User: What surface does this nanobody cover on its target, a bacterial homing endonuclease LAGLIDADG domain-containing protein?

Target: MTLGSFVRKRKYLFWSTKNYDGLSKEAVVEGILNYGDMNDVRELISLLGIQVVAKIFHEQTNRPRINYRPEVKNYFQLYFQKYA

Starting nanobody: QVQLQESGGGLVQAGGSLRLSCTTSGFIDMIPFVSWFRQAPGEEREFVGEIRRPLSFTRYADSVKGRFTISRDNAKNTFYLQMNSLKTEDTAVYYCARGGIVYVGGSYQIEMAPWGQGTQVTVSS

Structure prediction before any mutation:
Amino acid sequence: MTLGSFVRKRKYLFWSTKNYDGLSKEAVVEGILNYGDMNDVRELISLLGIQVVAKIFHEQTNRPRINYRPEVKNYFQLYFQKYA
Amino acid sequence: QVQLQESGGGLVQAGGSLRLSCTTSGFIDMIPFVSWFRQAPGEEREFVGEIRRPLSFTRYADSVKGRFTISRDNAKNTFYLQMNSLKTEDTAVYYCARGGIVYVGGSYQIEMAPWGQGTQVTVSS
Repeated sequence: MTLGSFVRKRKYLFWSTKNYDGLSKEAVVEGILNYGDMNDVRELISLLGIQVVAKIFHEQTNRPRINYRPEVKNYFQLYFQKYA
Repeated sequence: QVQLQESGGGLVQAGGSLRLSCTTSGFIDMIPFVSWFRQAPGEEREFVGEIRRPLSFTRYADSVKGRFTISRDNAKNTFYLQMNSLKTEDTAVYYCARGGIVYVGGSYQIEMAPWGQGTQVTVSS
């Protein structure tokens, strides 16, 4: 399964259809961790590997400005501490 | 195609409570998140709060935090906005809207569609 096909299967959440193959891992991780359900999160981890997803998450949350709400950030910090 | 309808607005005294409903035409499981907005006369529409489907994460505007609570009832395909300790400043038309993600230039943005028709809340002093 490609990253583009992963996003294409989730049209309830992802409304753009024109350029799925140009999406970065980072953009998809940020979208899924913020707005996906836990099945979406688990399937993304299965696709990319937990170490890749955790690394992207940590890089995204270690900036001066981050696009994660405090409760989402805290949840996934604990999640990756436990499983990654 | 999902449609949303708000109900439960009305006139309430300051300090009082009111619960708004946002009933969906589709299965609630196919709505990743719902946001509530409000618009007072002559003002721009402002964010009130949001609830996400699987973990029931919520967030609220600072002006309503601690007073408003968003919840969902999957069996009724309905989202609720419980408003407590109402102030005259809360007077507005309240809207619910379904949210989704659009990718622009490799970054995601939040888009809201569809919107409900709105329900009037009037808080008297």

Model: It covers a patch of loops and helices rich in aromatic residues. CDR3 lies along the target's loop from Tyr12 to Trp15 and the helix bearing Ala27 and Tyr35. CDR1 meets the target's Tyr12, Leu13 and Tyr35, while CDR2 spans its Asp37, Arg69 and the helix around Tyr75. All structures and binding effects here are computed, with no experimental measurement behind them.

User: Taking the start as the incumbent, the best design so far, what does Leu55Gly in CDR2 do?

Model: Predicted binding is far weaker. Leucine rests against the target's Met38 and Tyr75, whereas the glycine mutant cannot be placed reliably. Lost hydrophobic contact and a looser loop are plausible causes.

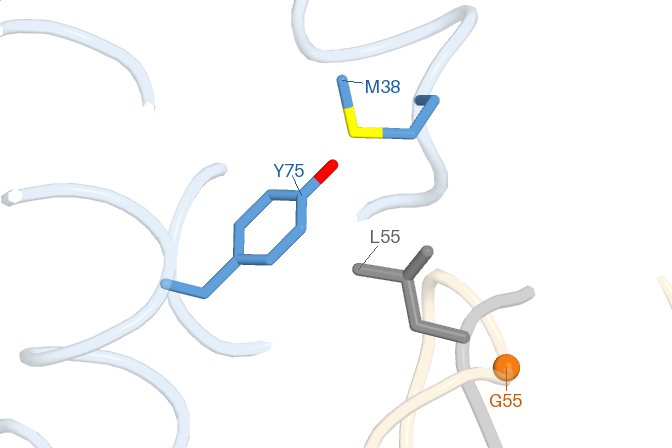
Leu55Gly is shown with the old side chain in gray, the new residue in orange and the target's Met38 and Tyr75 in blue. The close-ups each come from a single predicted structure, whose polar contacts are dashed; the text counts only contacts that most of the models share.

User: What about Tyr108Trp in CDR3?

Model: This mutant is superior by the score and becomes the incumbent. Tyrosine touches the target's Glu30, Gly31 and Tyr35. Tryptophan gives up Tyr35 but reaches Phe14, Leu23 and Ala27, and hydrogen bonds to the Ala27 backbone. The larger ring seems to fit this hydrophobic patch well enough to outweigh packing lost elsewhere, at the target's Tyr12 and Asn34.

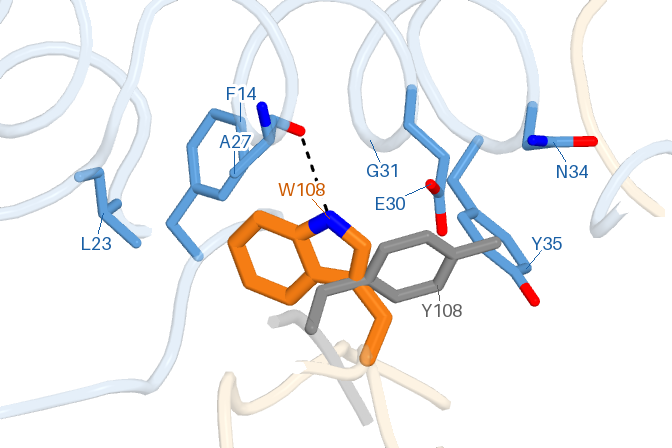
Tyr108Trp appears among target residues including Phe14, Leu23, Ala27 and Tyr35.

User: How do Arg53Asn in CDR2 and Gly100Ser in CDR3 fare together?

Model: The pair is less likely to bind, by the model. Asn53 hydrogen bonds to the target's Tyr35 backbone and Arg69, but forfeits arginine's salt bridge with Asp37. Ser100 adds a hydrogen bond to the target's Trp15, which glycine only grazes. The binder's Glu50 and Arg52 also lose polar links to the target. The losses may outweigh the gains, though neither mutation can be blamed alone.

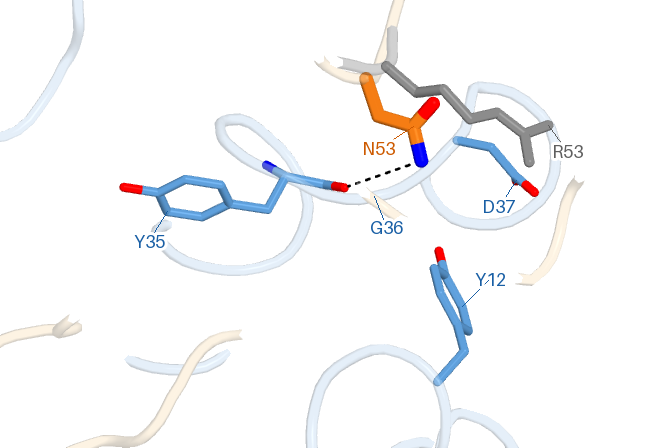
Arg53Asn is drawn with the target's Tyr12, Tyr35, Gly36 and Asp37.

User: And Ile110Lys in CDR3?

Model: Predicted binding is about the same, so isoleucine stays. Both side chains lean on the target's Tyr35, with lysine's carbon chain perhaps standing in for isoleucine. The binder's Met30 regains contact with the target's Tyr12, while its Glu50 loses a salt bridge to the target's Arg69.

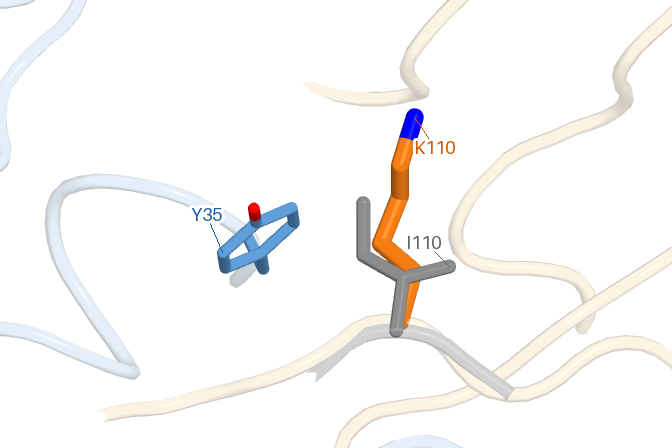
Ile110Lys sits beside the target's Tyr35.

User: What happens with Leu55Ser?

Model: It is inferior by the score. Leucine lies against the target's Tyr75, and serine finds no lasting partner. Together with the glycine result, this suggests that the aromatic ring favors a sizeable nonpolar neighbor.

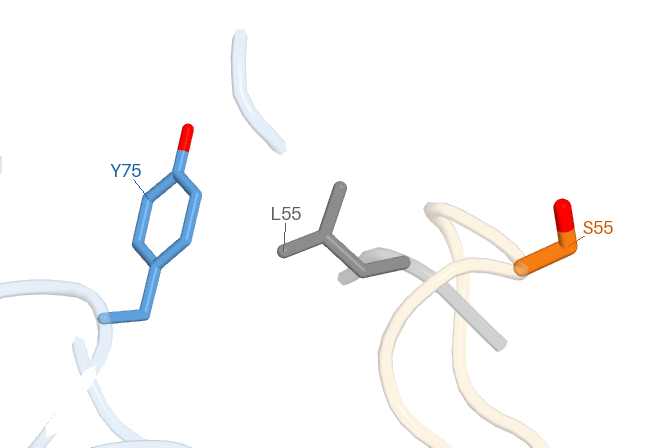
Leu55Ser is shown near the target's Tyr75.

User: Suppose Arg59Gln in CDR2 is combined with Trp108Tyr?

Model: By the model, that mutant is far less likely to bind. Gln59 replaces a close approach of like charges with a hydrogen bond to the target's Arg69, which looks helpful. Tyr108 gains the target's Asn34 and Tyr35, but surrenders Phe14, Leu23 and Ala27. The earlier comparison at 108 suggests that losing tryptophan contributes; glutamine's own effect is unresolved.

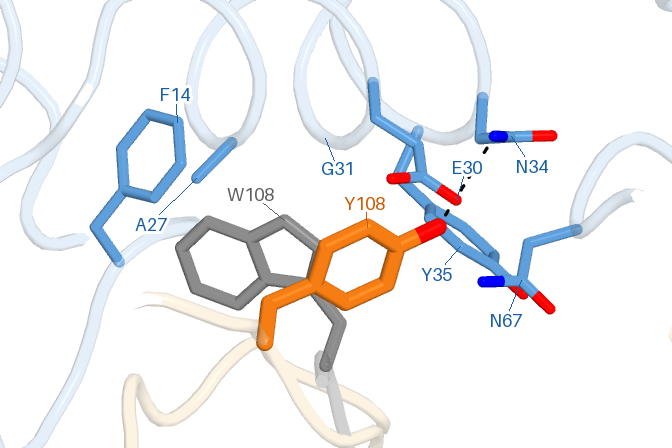
Trp108Tyr is pictured with target residues including Phe14, Ala27, Asn34 and Tyr35.

User: What does Pro32Ile do in CDR1?

Model: It makes predicted binding weaker. Either residue contacts the target's Tyr12 and Leu13, but with isoleucine the binder's neighboring Phe33 leaves the target's Tyr35. Proline's rigid ring may hold the loop in a shape that positions Phe33.

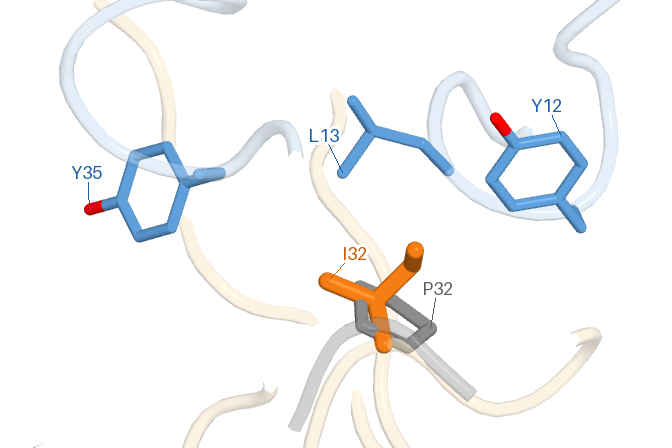
Pro32Ile appears with the target's Tyr12, Leu13 and Tyr35.

User: And Pro54Met in CDR2?

Model: Predicted binding is stronger, and Met54 joins Trp108 in the incumbent. Proline only brushes the target's Asn34 and Gly36, while methionine settles against Gly36, Asp37, Met38 and Phe76. The binder's Arg53 also gains a hydrogen bond to the target's Tyr12. Either the added packing or a freer backbone could be responsible.

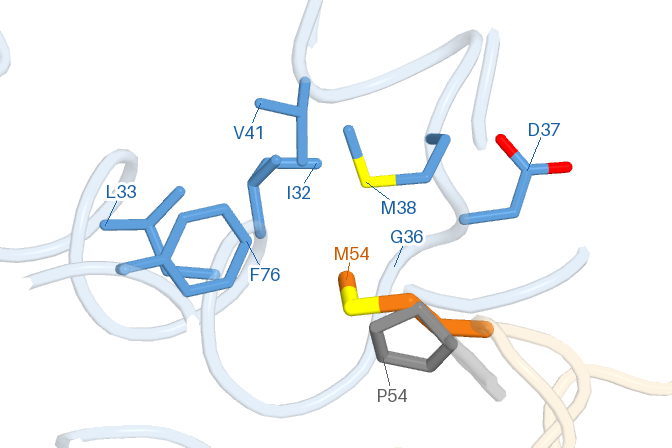
Pro54Met is shown amid target residues including Gly36, Asp37, Met38 and Phe76.

User: How does Gly99Leu in CDR3 compare?

Model: By the score, it is inferior to the incumbent. Leucine, like glycine, hardly reaches the target's Trp15, and the bond between the binder's Arg53 and the target's Tyr12 disappears. The added bulk earns no contact and may disturb the loop.

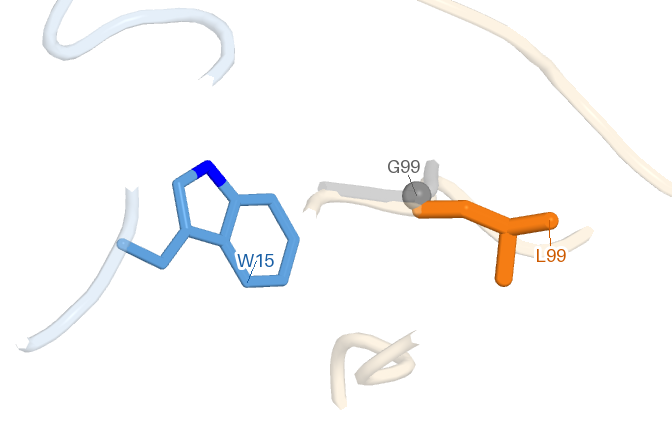
Gly99Leu is drawn near the target's Trp15.

User: What about Gly99Arg?

Model: Predicted binding is much weaker. Arginine merely skims the target's Tyr12 and Trp15. The binder's Val102 picks up the target's Ser16, but its Arg53 loses both bonding and packing with Tyr12. Since a nonpolar and a charged replacement both fare poorly, glycine's small size or flexibility probably matters here.

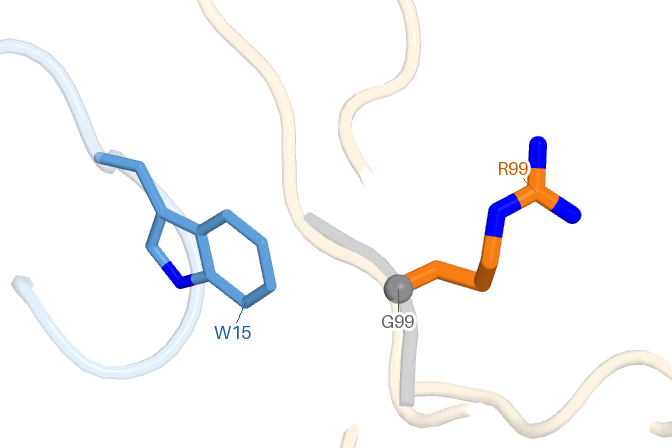
Gly99Arg is pictured with the target's Trp15.

User: What is the effect of Tyr103Phe in CDR3?

Model: The two are about level by the score, and tyrosine is retained. Both rings lie against the target's Leu23 and Ala27, so the hydroxyl appears dispensable.

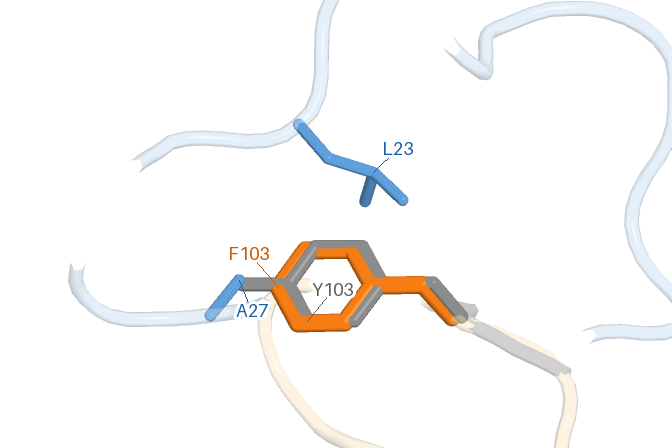
Tyr103Phe sits by the target's Leu23 and Ala27.

User: And Arg53Val?

Model: The model rates it less likely to bind. Arginine forms a salt bridge with the target's Asp37 and a hydrogen bond with Tyr12, whereas valine holds no steady contact. Several contacts appear elsewhere, apparently without compensating. This single mutation suggests that arginine's reach and positive charge suit the acidic spot.

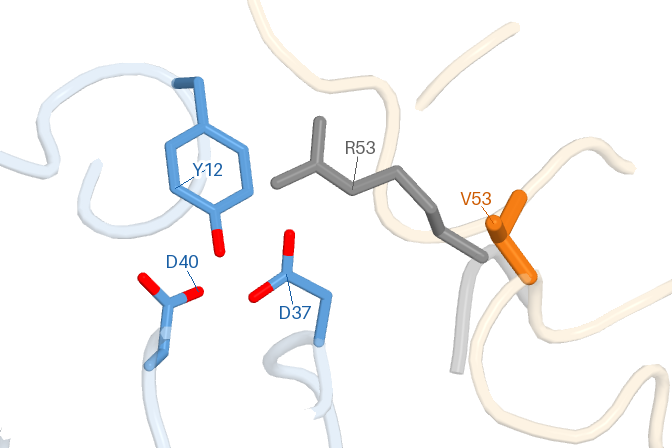
Arg53Val appears with the target's Tyr12, Asp37 and Asp40.

User: What comes of pairing Ile110Glu with Met112Tyr in CDR3?

Model: This mutant is more likely to bind, by the model, and both mutations pass into the incumbent. Glu110 keeps isoleucine's contact with the target's Tyr35 and adds a hydrogen bond to it. Tyr112, like methionine, scarcely meets the target's Trp15. The new bond is a plausible explanation, but neither mutation is assessed alone, so the credit stays with the pair.

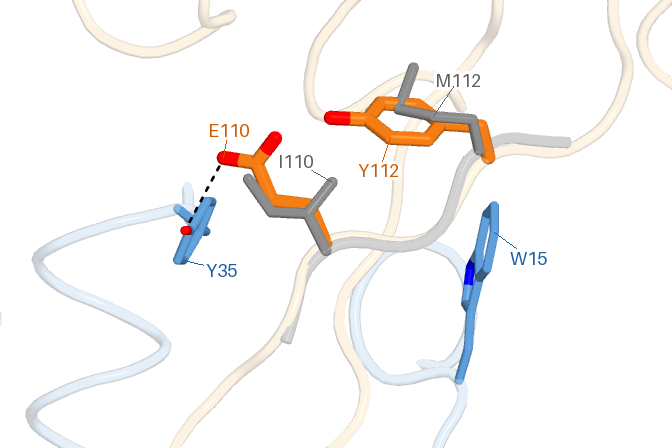
Ile110Glu and Met112Tyr are shown with the target's Trp15 and Tyr35.

User: How about Asp29Leu in CDR1?

Model: Predicted binding is essentially unchanged, so aspartate stays. It just grazes the target's Tyr12, and leucine has no stable partner, as fits a peripheral position. A backbone hydrogen bond appears between the binder's Met54 and the target's Gly36 without evident benefit.

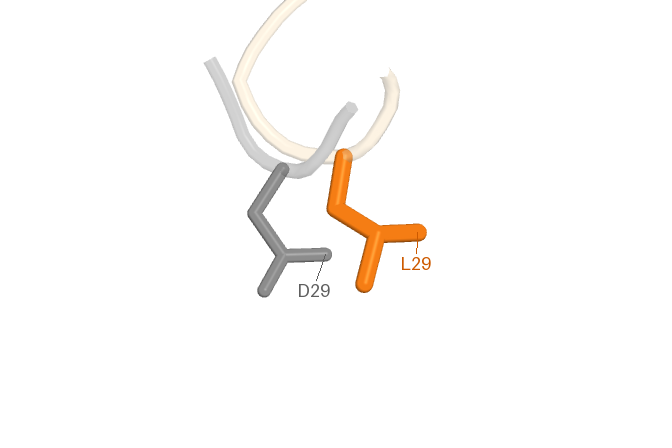
Asp29Leu is shown with no target residue close enough to draw.

User: What does Met54Asn do?

Model: It is about as likely to bind, by the model, and methionine remains. In the incumbent, Met54 touches the target's Leu33, Gly36, Asp37 and Phe76. Asparagine keeps only Asp37, and the binder's Arg53 loses its packing there too. The contacts do not explain the tie, which hints that the earlier gain owes more to removing proline than to methionine's bulk.

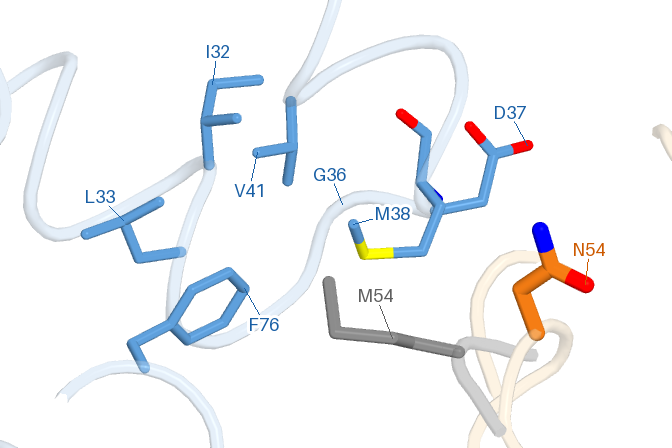
Met54Asn is drawn among target residues including Leu33, Gly36, Asp37 and Phe76.

User: And Gly100Tyr?

Model: That mutant is inferior by the score. Glycine makes only glancing contact with the target's Leu13 and Trp15, while tyrosine presses against Trp15 and Ser16. However, the binder's Ile101 loses its backbone hydrogen bonds to the target's Leu13 and Trp15 and its contact with Phe14, bonding to Ser16 instead. The bulky ring probably pushes the paired backbones out of alignment.

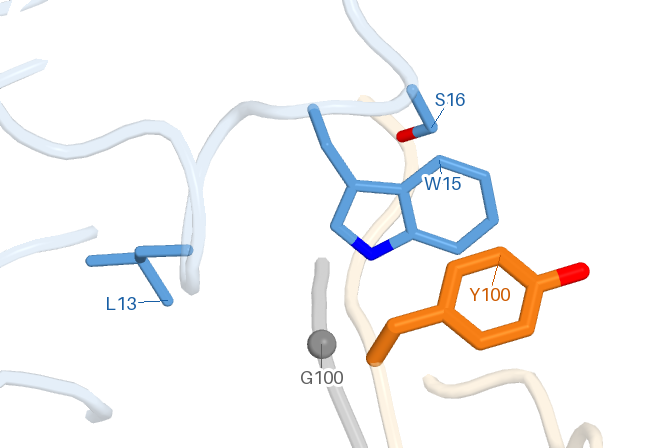
Gly100Tyr appears beside the target's Leu13, Trp15 and Ser16.

User: Which design is best overall?

Model: The one carrying Pro54Met, Tyr108Trp, Ile110Glu and Met112Tyr. Its predicted binding is far stronger than that of the start, and its interface is modelled with confidence.

Its sequence: QVQLQESGGGLVQAGGSLRLSCTTSGFIDMIPFVSWFRQAPGEEREFVGEIRRMLSFTRYADSVKGRFTISRDNAKNTFYLQMNSLKTEDTAVYYCARGGIVYVGGSWQEEYAPWGQGTQVTVSS

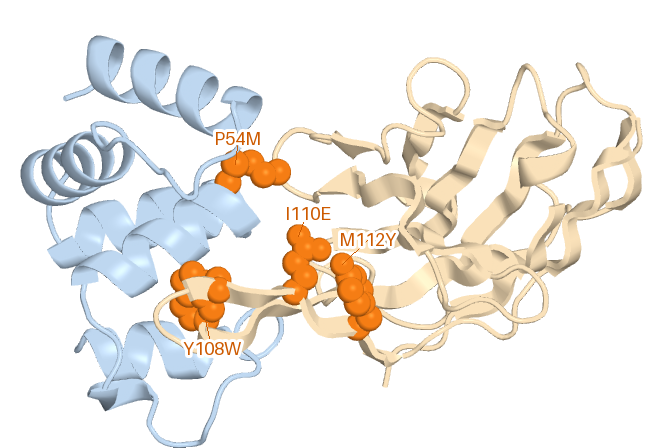
The whole complex shows the target in pale blue and the binder in pale orange, with side chains that differ from the start as orange spheres.

User: So what does this target want from a binder?

Model: In CDR3, the predictions favor tryptophan at 108 against the target's Phe14, Leu23 and Ala27, with an aromatic ring at 103 alongside. They favor keeping the binder's Ile101 backbone paired with the target's Leu13 and Trp15, preceded by glycines at 99 and 100. Glu110, bonded to the target's Tyr35, is favored in combination with Tyr112.

In CDR2, they favor a long, positive side chain at 53 for the target's Asp37, and a hydrophobic one at 55 for its Tyr75. Position 54 accepts methionine or asparagine. In CDR1, proline is preferred to isoleucine at 32.

By the same predictions, the things to avoid in the binder are bulk at 99 or 100, small residues at 55, proline at 54, and giving up Arg53 or Trp108.